The binder covered a surface of an actinomycete phosphoesterase formed largely by loops and the strands beside them, where aromatic and aliphatic side chains lay among charged ones. No affinity was measured for any design, and every structure and outcome below is a computational prediction.

Target sequence: MADDSTSAFRAGQTALIVRIPEAEPSVRGWRERLDPSAQAGVPAHITVLFPFLDESRIDTLVHSALADVLGSHQAFDLRFESFGRLPGVLYLVPEPDMQVRQLTEAIADRWPEAPPYGGRFTEIIPHLTIAQGQEGTVLEKIEADLAGSLPFTSHVASVELIVHDGVKWQERASFALGE

Starting sequence of the 64-residue minibinder: MELTEEQEEFLEEVIKVGEEHGMKNLVEKTINIFPFGMTEEQLKKLREIWKKEVEEMIKEKEKQ

Initially, the binder's second helix lay against target Leu86 and residues 120–125. The following loop reached target Phe50, Tyr91, Tyr117 and His127, and the third helix covered target Pro87, Gly88 and residues 133–136. Each step mutated the best binder so far, termed the reference, and was compared with it.

In step 1, Ile49Val with Glu53Lys was predicted to be detrimental to binding. In the third helix, the shorter valine kept target Glu135 but lost Gly133 and Gln134. Lysine removed a like-charge pairing with target Glu135, but also a hydrogen bond to the Gly136 backbone, and binder Met57 left target Pro87. These losses may have outweighed any electrostatic relief.

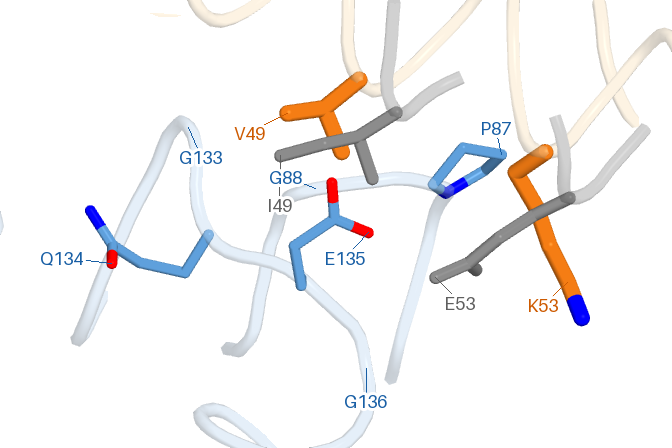
Ile49Val and Glu53Lys near target Pro87 and Gly133–Gly136, with old side chains gray, new ones orange and target residues blue. Only one of the repeated predictions is pictured each time, with dashes for its possible hydrogen bonds; the text follows the consensus of the predictions, so the two can differ.

For step 2, the model suggested that Thr30Gln with Phe36Trp raised affinity. Glutamine packed on target Leu86, which threonine had only grazed. In the loop, tryptophan retained target Phe50 and Tyr117 while offering a broader aromatic face, and binder Met38 gained target Gln132. Fuller packing plausibly helped, although neither mutation was tested alone. This variant became the reference.

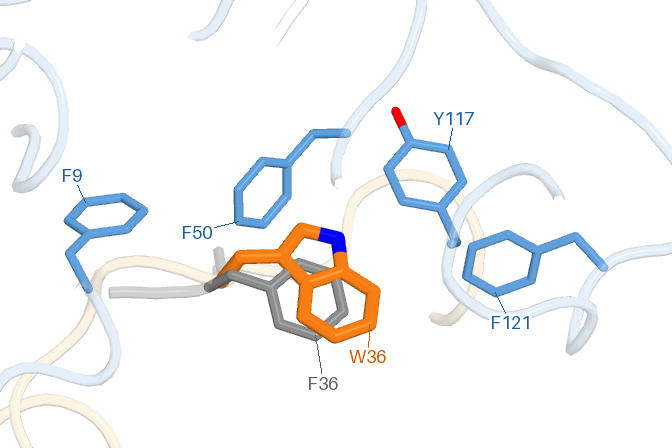
Phe36Trp with target Phe9, Phe50, Tyr117 and Phe121.

Step 3 combined Glu8Phe and Glu40Leu, and the predicted outcome was a large loss of affinity. In the first helix, a salt bridge to target Arg120 became simple packing, while Leu40 met the target's acidic Asp4. Both hydrophobic side chains thus faced charged partners, a likely poor match that a new bridge from binder Glu12 to target Arg120 did not offset.

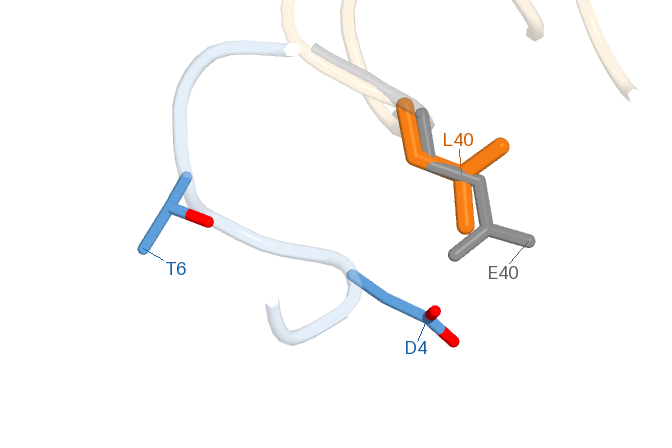
Glu40Leu with target Asp4 and Thr6.

With Glu28Leu, Asn32Gln, Leu46Val and Met57Gln in step 4, binding was expected to be much weaker than the reference's. Leu28 and Gln32 broadened the second helix's contacts, both reaching target Phe121. However, Val46 lost target Gly88 and scarcely reached Gly133, and Gln57 drew away from target Pro87. The cost may therefore have arisen from thinner packing along the third helix.

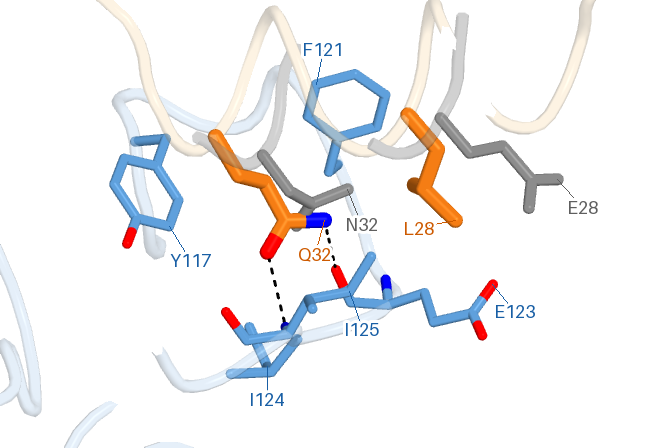
Asn32Gln and Glu28Leu with target Tyr117, Phe121 and Glu123–Ile125.

Under Leu26Val, Gln30Ile, Leu46Met and Glu53Gln in step 5, the modelled interaction was strongly disfavoured. Ile30 kept target Leu86, Gln53 kept Pro87, and Met46 exchanged Gly133 for Val89. Target Pro87 lost both the shortened residue 26 and binder Met57, suggesting that its nonpolar ring had been left poorly covered.

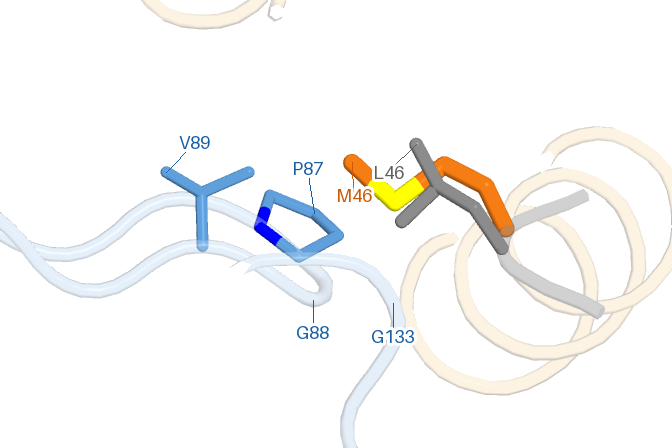
Leu46Met with target Pro87, Gly88, Val89 and Gly133.

Once Met38Gln and Glu53Leu were made in step 6, the binder was predicted to hold the target more loosely. Gln38, in the loop, formed a hydrogen bond to target Gln132 but gave up Pro36. Leu53 made little contact with target Pro87, from which binder Met57 again withdrew. New hydrogen bonds, including those from binder Asn32 to target Thr122, apparently did not compensate.

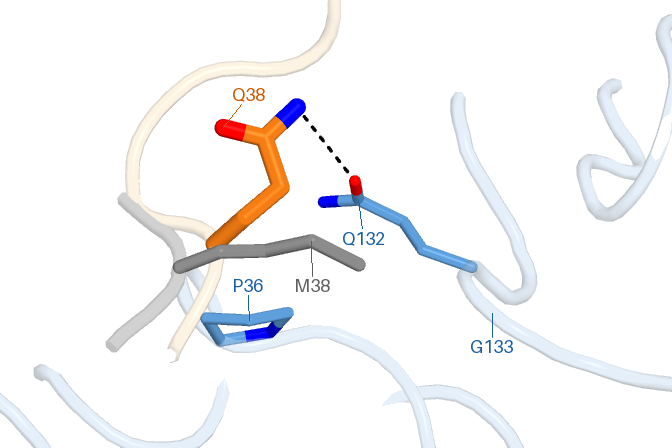
Met38Gln with target Pro36, Gln132 and Gly133.

In step 7, Glu28Phe, Ile33Leu, Trp36Phe and Met38Ser were together computed to be detrimental. Phe28 packed on target Phe121, Glu123 and Ile125, Leu33 kept its partners, and Ser38 hydrogen-bonded to target Gln132. Phe36 left target Tyr117 but added His45, Thr47 and Trp169. Binder Leu3 and Met57 lost target Arg120 and Pro87, respectively, yet with so many gains the contacts offered no clear explanation.

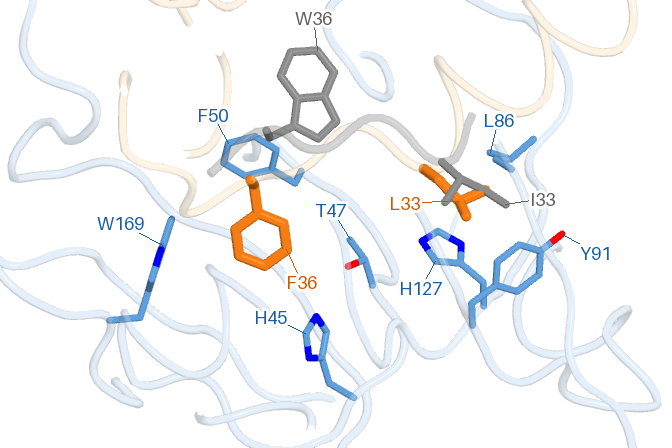
Trp36Phe and Ile33Leu among target His45, Thr47, Phe50, Leu86, Tyr91, His127 and Trp169.

For step 8, the model suggested that Leu3Ile, Leu26His, Ile33Leu and Gln42His left affinity far lower. Ile3 largely lost target Arg120, His26 set a polar ring where leucine had met target Pro87, and His42 packed on target Pro36. Leu33 still contacted target Leu86, Tyr91 and His127. Such modest changes did not readily account for the size of the drop.

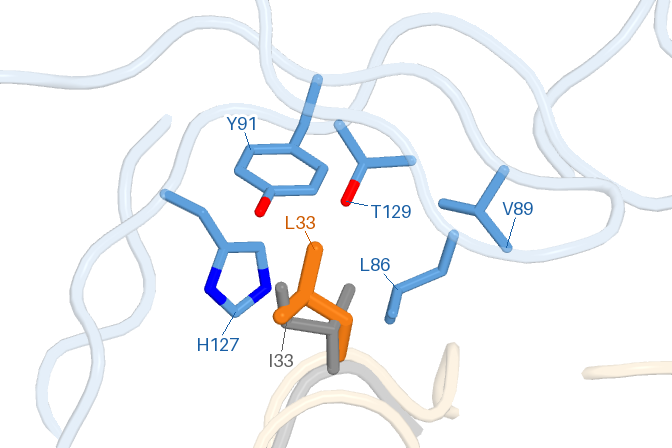
Ile33Leu with target Leu86, Val89, Tyr91, His127 and Thr129.

Step 9 introduced Lys29Asp, Asn32Tyr, Met38Pro and Trp50Met, with a large predicted loss of affinity. The variant could not be placed reliably on the target, so its contacts were unknown. In the reference, Lys29 packed on target Leu86 and Ile125, Asn32 bonded to the Glu123 backbone, Met38 touched Pro36 and Gln132, and Trp50 covered Pro87. A short acid beside hydrophobic residues, a bulky ring or a stiffened loop could each have interfered.

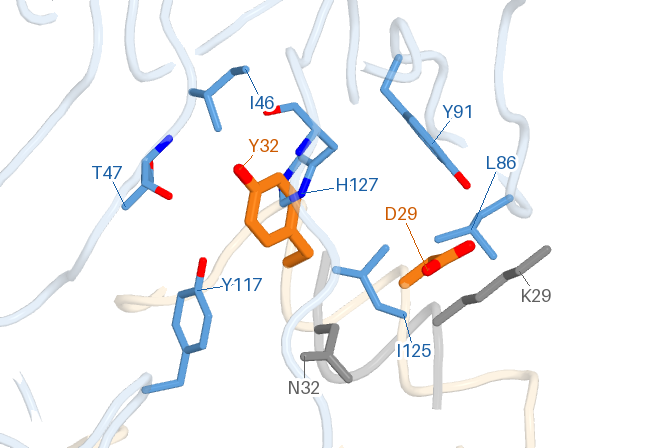
Asn32Tyr and Lys29Asp, laid onto the reference's pose, near target Leu86, Tyr91, Tyr117, Ile125 and His127.

With Glu8Ile, Gln30Thr, Ile49Leu and Glu53Phe in step 10, much weaker binding was expected. Ile8 could not sustain the salt bridge to target Arg120, and Thr30 retreated from target Leu86. Leu49 and Phe53 preserved the packing at their positions, but binder Asn32 lost its backbone hydrogen bond, Leu46 lost target Gly133 and Met57 lost target Pro87. These scattered losses probably accumulated.

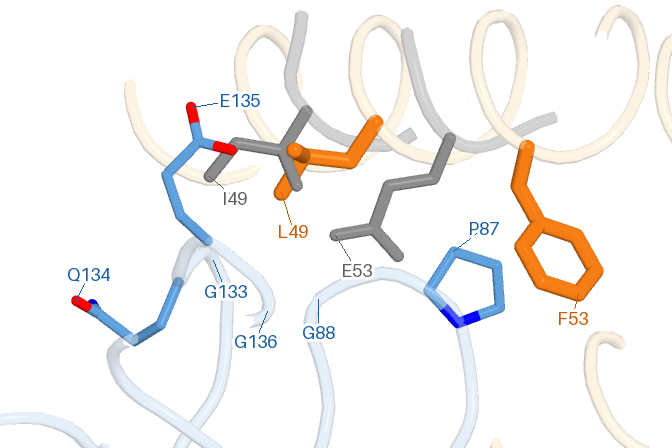
Ile49Leu and Glu53Phe with target Pro87, Gly88 and Gly133–Gly136.

Under Glu8Arg, Lys29Ile, Asn32Trp and Trp50Phe in step 11, the interaction was predicted to be heavily disfavoured. Arg8 replaced the acidic partner of target Arg120 with a like charge and made no lasting contact. Ile29 added target Tyr91, and binder Phe50 stayed on target Pro87. Trp32 spread from target Pro116 to His127, exchanging the backbone bond to Glu123 for one to Tyr117. The extra packing seemingly could not replace the original polar pairings.

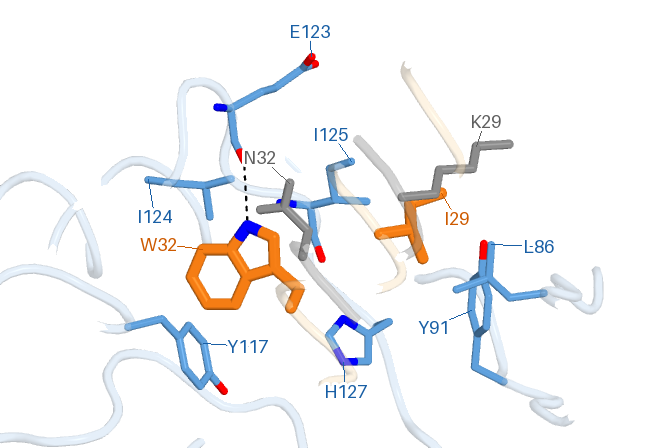
Asn32Trp and Lys29Ile with target Leu86, Tyr91, Tyr117, Glu123–Ile125 and His127.

Once Leu3Tyr, Gln7Leu, Gly37Ala and Lys52Met were made in step 12, the modelled grip was looser than the reference's. Ala37 added loop packing on target Phe9 and Ser37, while Leu7 lay clear of the target. Tyr3 lost target Arg120, and Met52 gave up a salt bridge to target Glu135. These two losses were the likeliest causes.

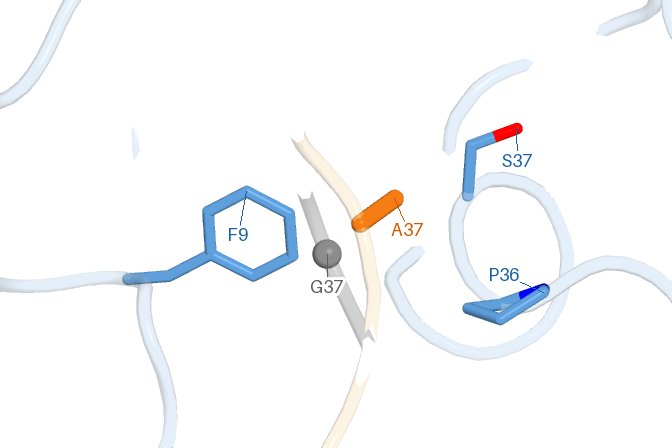
Gly37Ala with target Phe9, Pro36 and Ser37.

In step 13, Met1Phe with Met57Leu was predicted to be detrimental. The N-terminal phenylalanine kept methionine's contacts with target Phe50 and Pro51, whereas Leu57 no longer reached target Pro87. This suggested that the length and flexibility of methionine mattered at position 57.

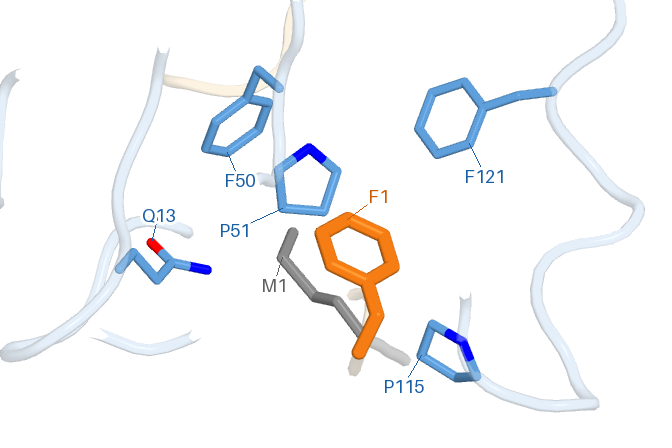
Met1Phe with target Gln13, Phe50, Pro51, Pro115 and Phe121.

For step 14, the model suggested that Gln7Leu, Glu28Arg, Gln30Thr and Leu46Trp left affinity higher. Arg28 turned a like-charge pairing with target Glu123 into a salt bridge and packed on Ile125. Trp46 traded target Gly133 for Val89, kept Gly88, and hydrogen-bonded to the Pro87 backbone, which leucine's side chain could not do. Leu7 and Thr30 made little or no contact, so the gain probably came from positions 28 and 46, though neither was isolated. This variant became the reference.

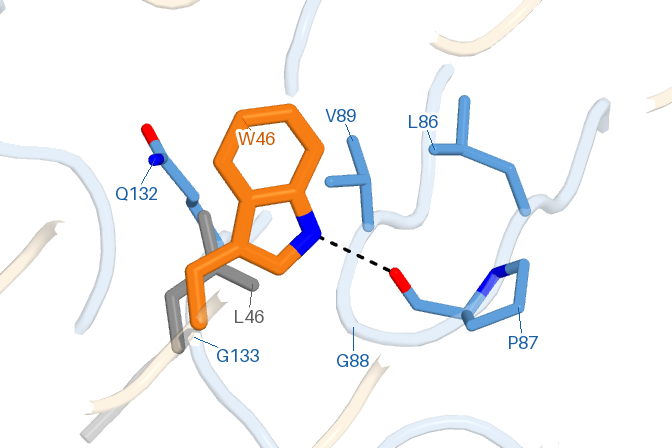
Leu46Trp with target Leu86–Val89, Gln132 and Gly133.

Step 15 combined Leu11Gln, Phe34His, Gln42Glu and Lys45Arg, and affinity was predicted to be essentially unchanged. Gln11 largely released target Arg120, and His34 kept target Phe121 but lost Tyr117. Positions 42 and 45 remained marginal to the interface. The lost contacts were presumably dispensable or offset, and the reference was retained.

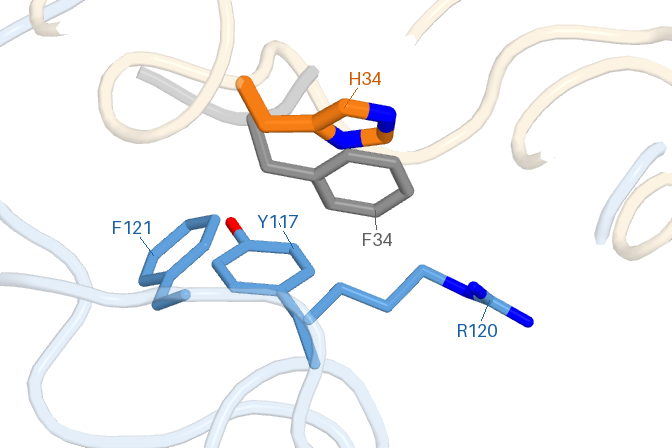
Phe34His with target Tyr117, Arg120 and Phe121.

The best design overall came from step 14 and was predicted to bind far better than the start, with a confidently modelled interface. It carried Gln7Leu, Glu28Arg, Phe36Trp and Leu46Trp, position 30 having returned to threonine.

Final sequence: MELTEELEEFLEEVIKVGEEHGMKNLVRKTINIFPWGMTEEQLKKWREIWKKEVEEMIKEKEKQ

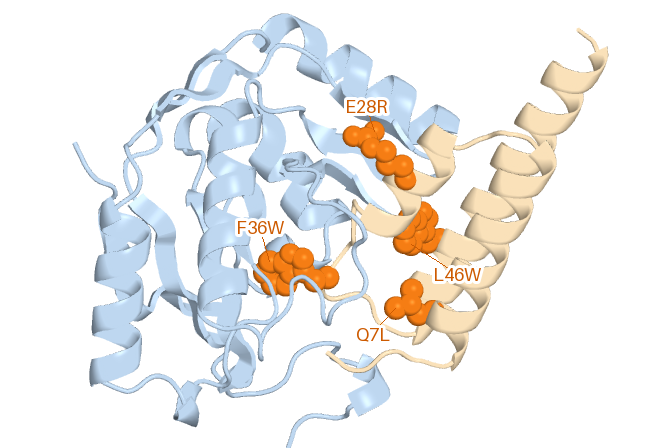
The final complex, with the target pale blue, the binder pale orange and side chains that differ from the start as orange spheres.

Taken together, the predictions favoured enclosing target Pro87 with binder Leu26, Trp46, Trp50, Glu53 and Met57, with Ile49 covering target Gly133 and Gln134. They favoured a large aromatic residue in the loop, where Trp36 finally lay among target Phe9, Val42, His45, Phe50 and Trp169 and hydrogen-bonded to Thr47. Beside it, aliphatic Ile33 suited target Leu86, Tyr91 and His127, and the small amide of Asn32 suited the backbone of target Thr122 and Glu123. Complementary charges were also preferred, namely Arg28 for target Glu123, Lys52 for target Glu135 and, on earlier evidence, Glu8 near target Arg120.

Because mutations were always combined, the cautions remain inferences. The predictions argued against shorter side chains around target Pro87, bulky rings at binder position 32, and replacing Leu3 or Glu8. They also argued against replacing Glu53, despite its proximity to target Glu135. Added contacts were of little predicted value when existing packing or polar pairings were lost in exchange.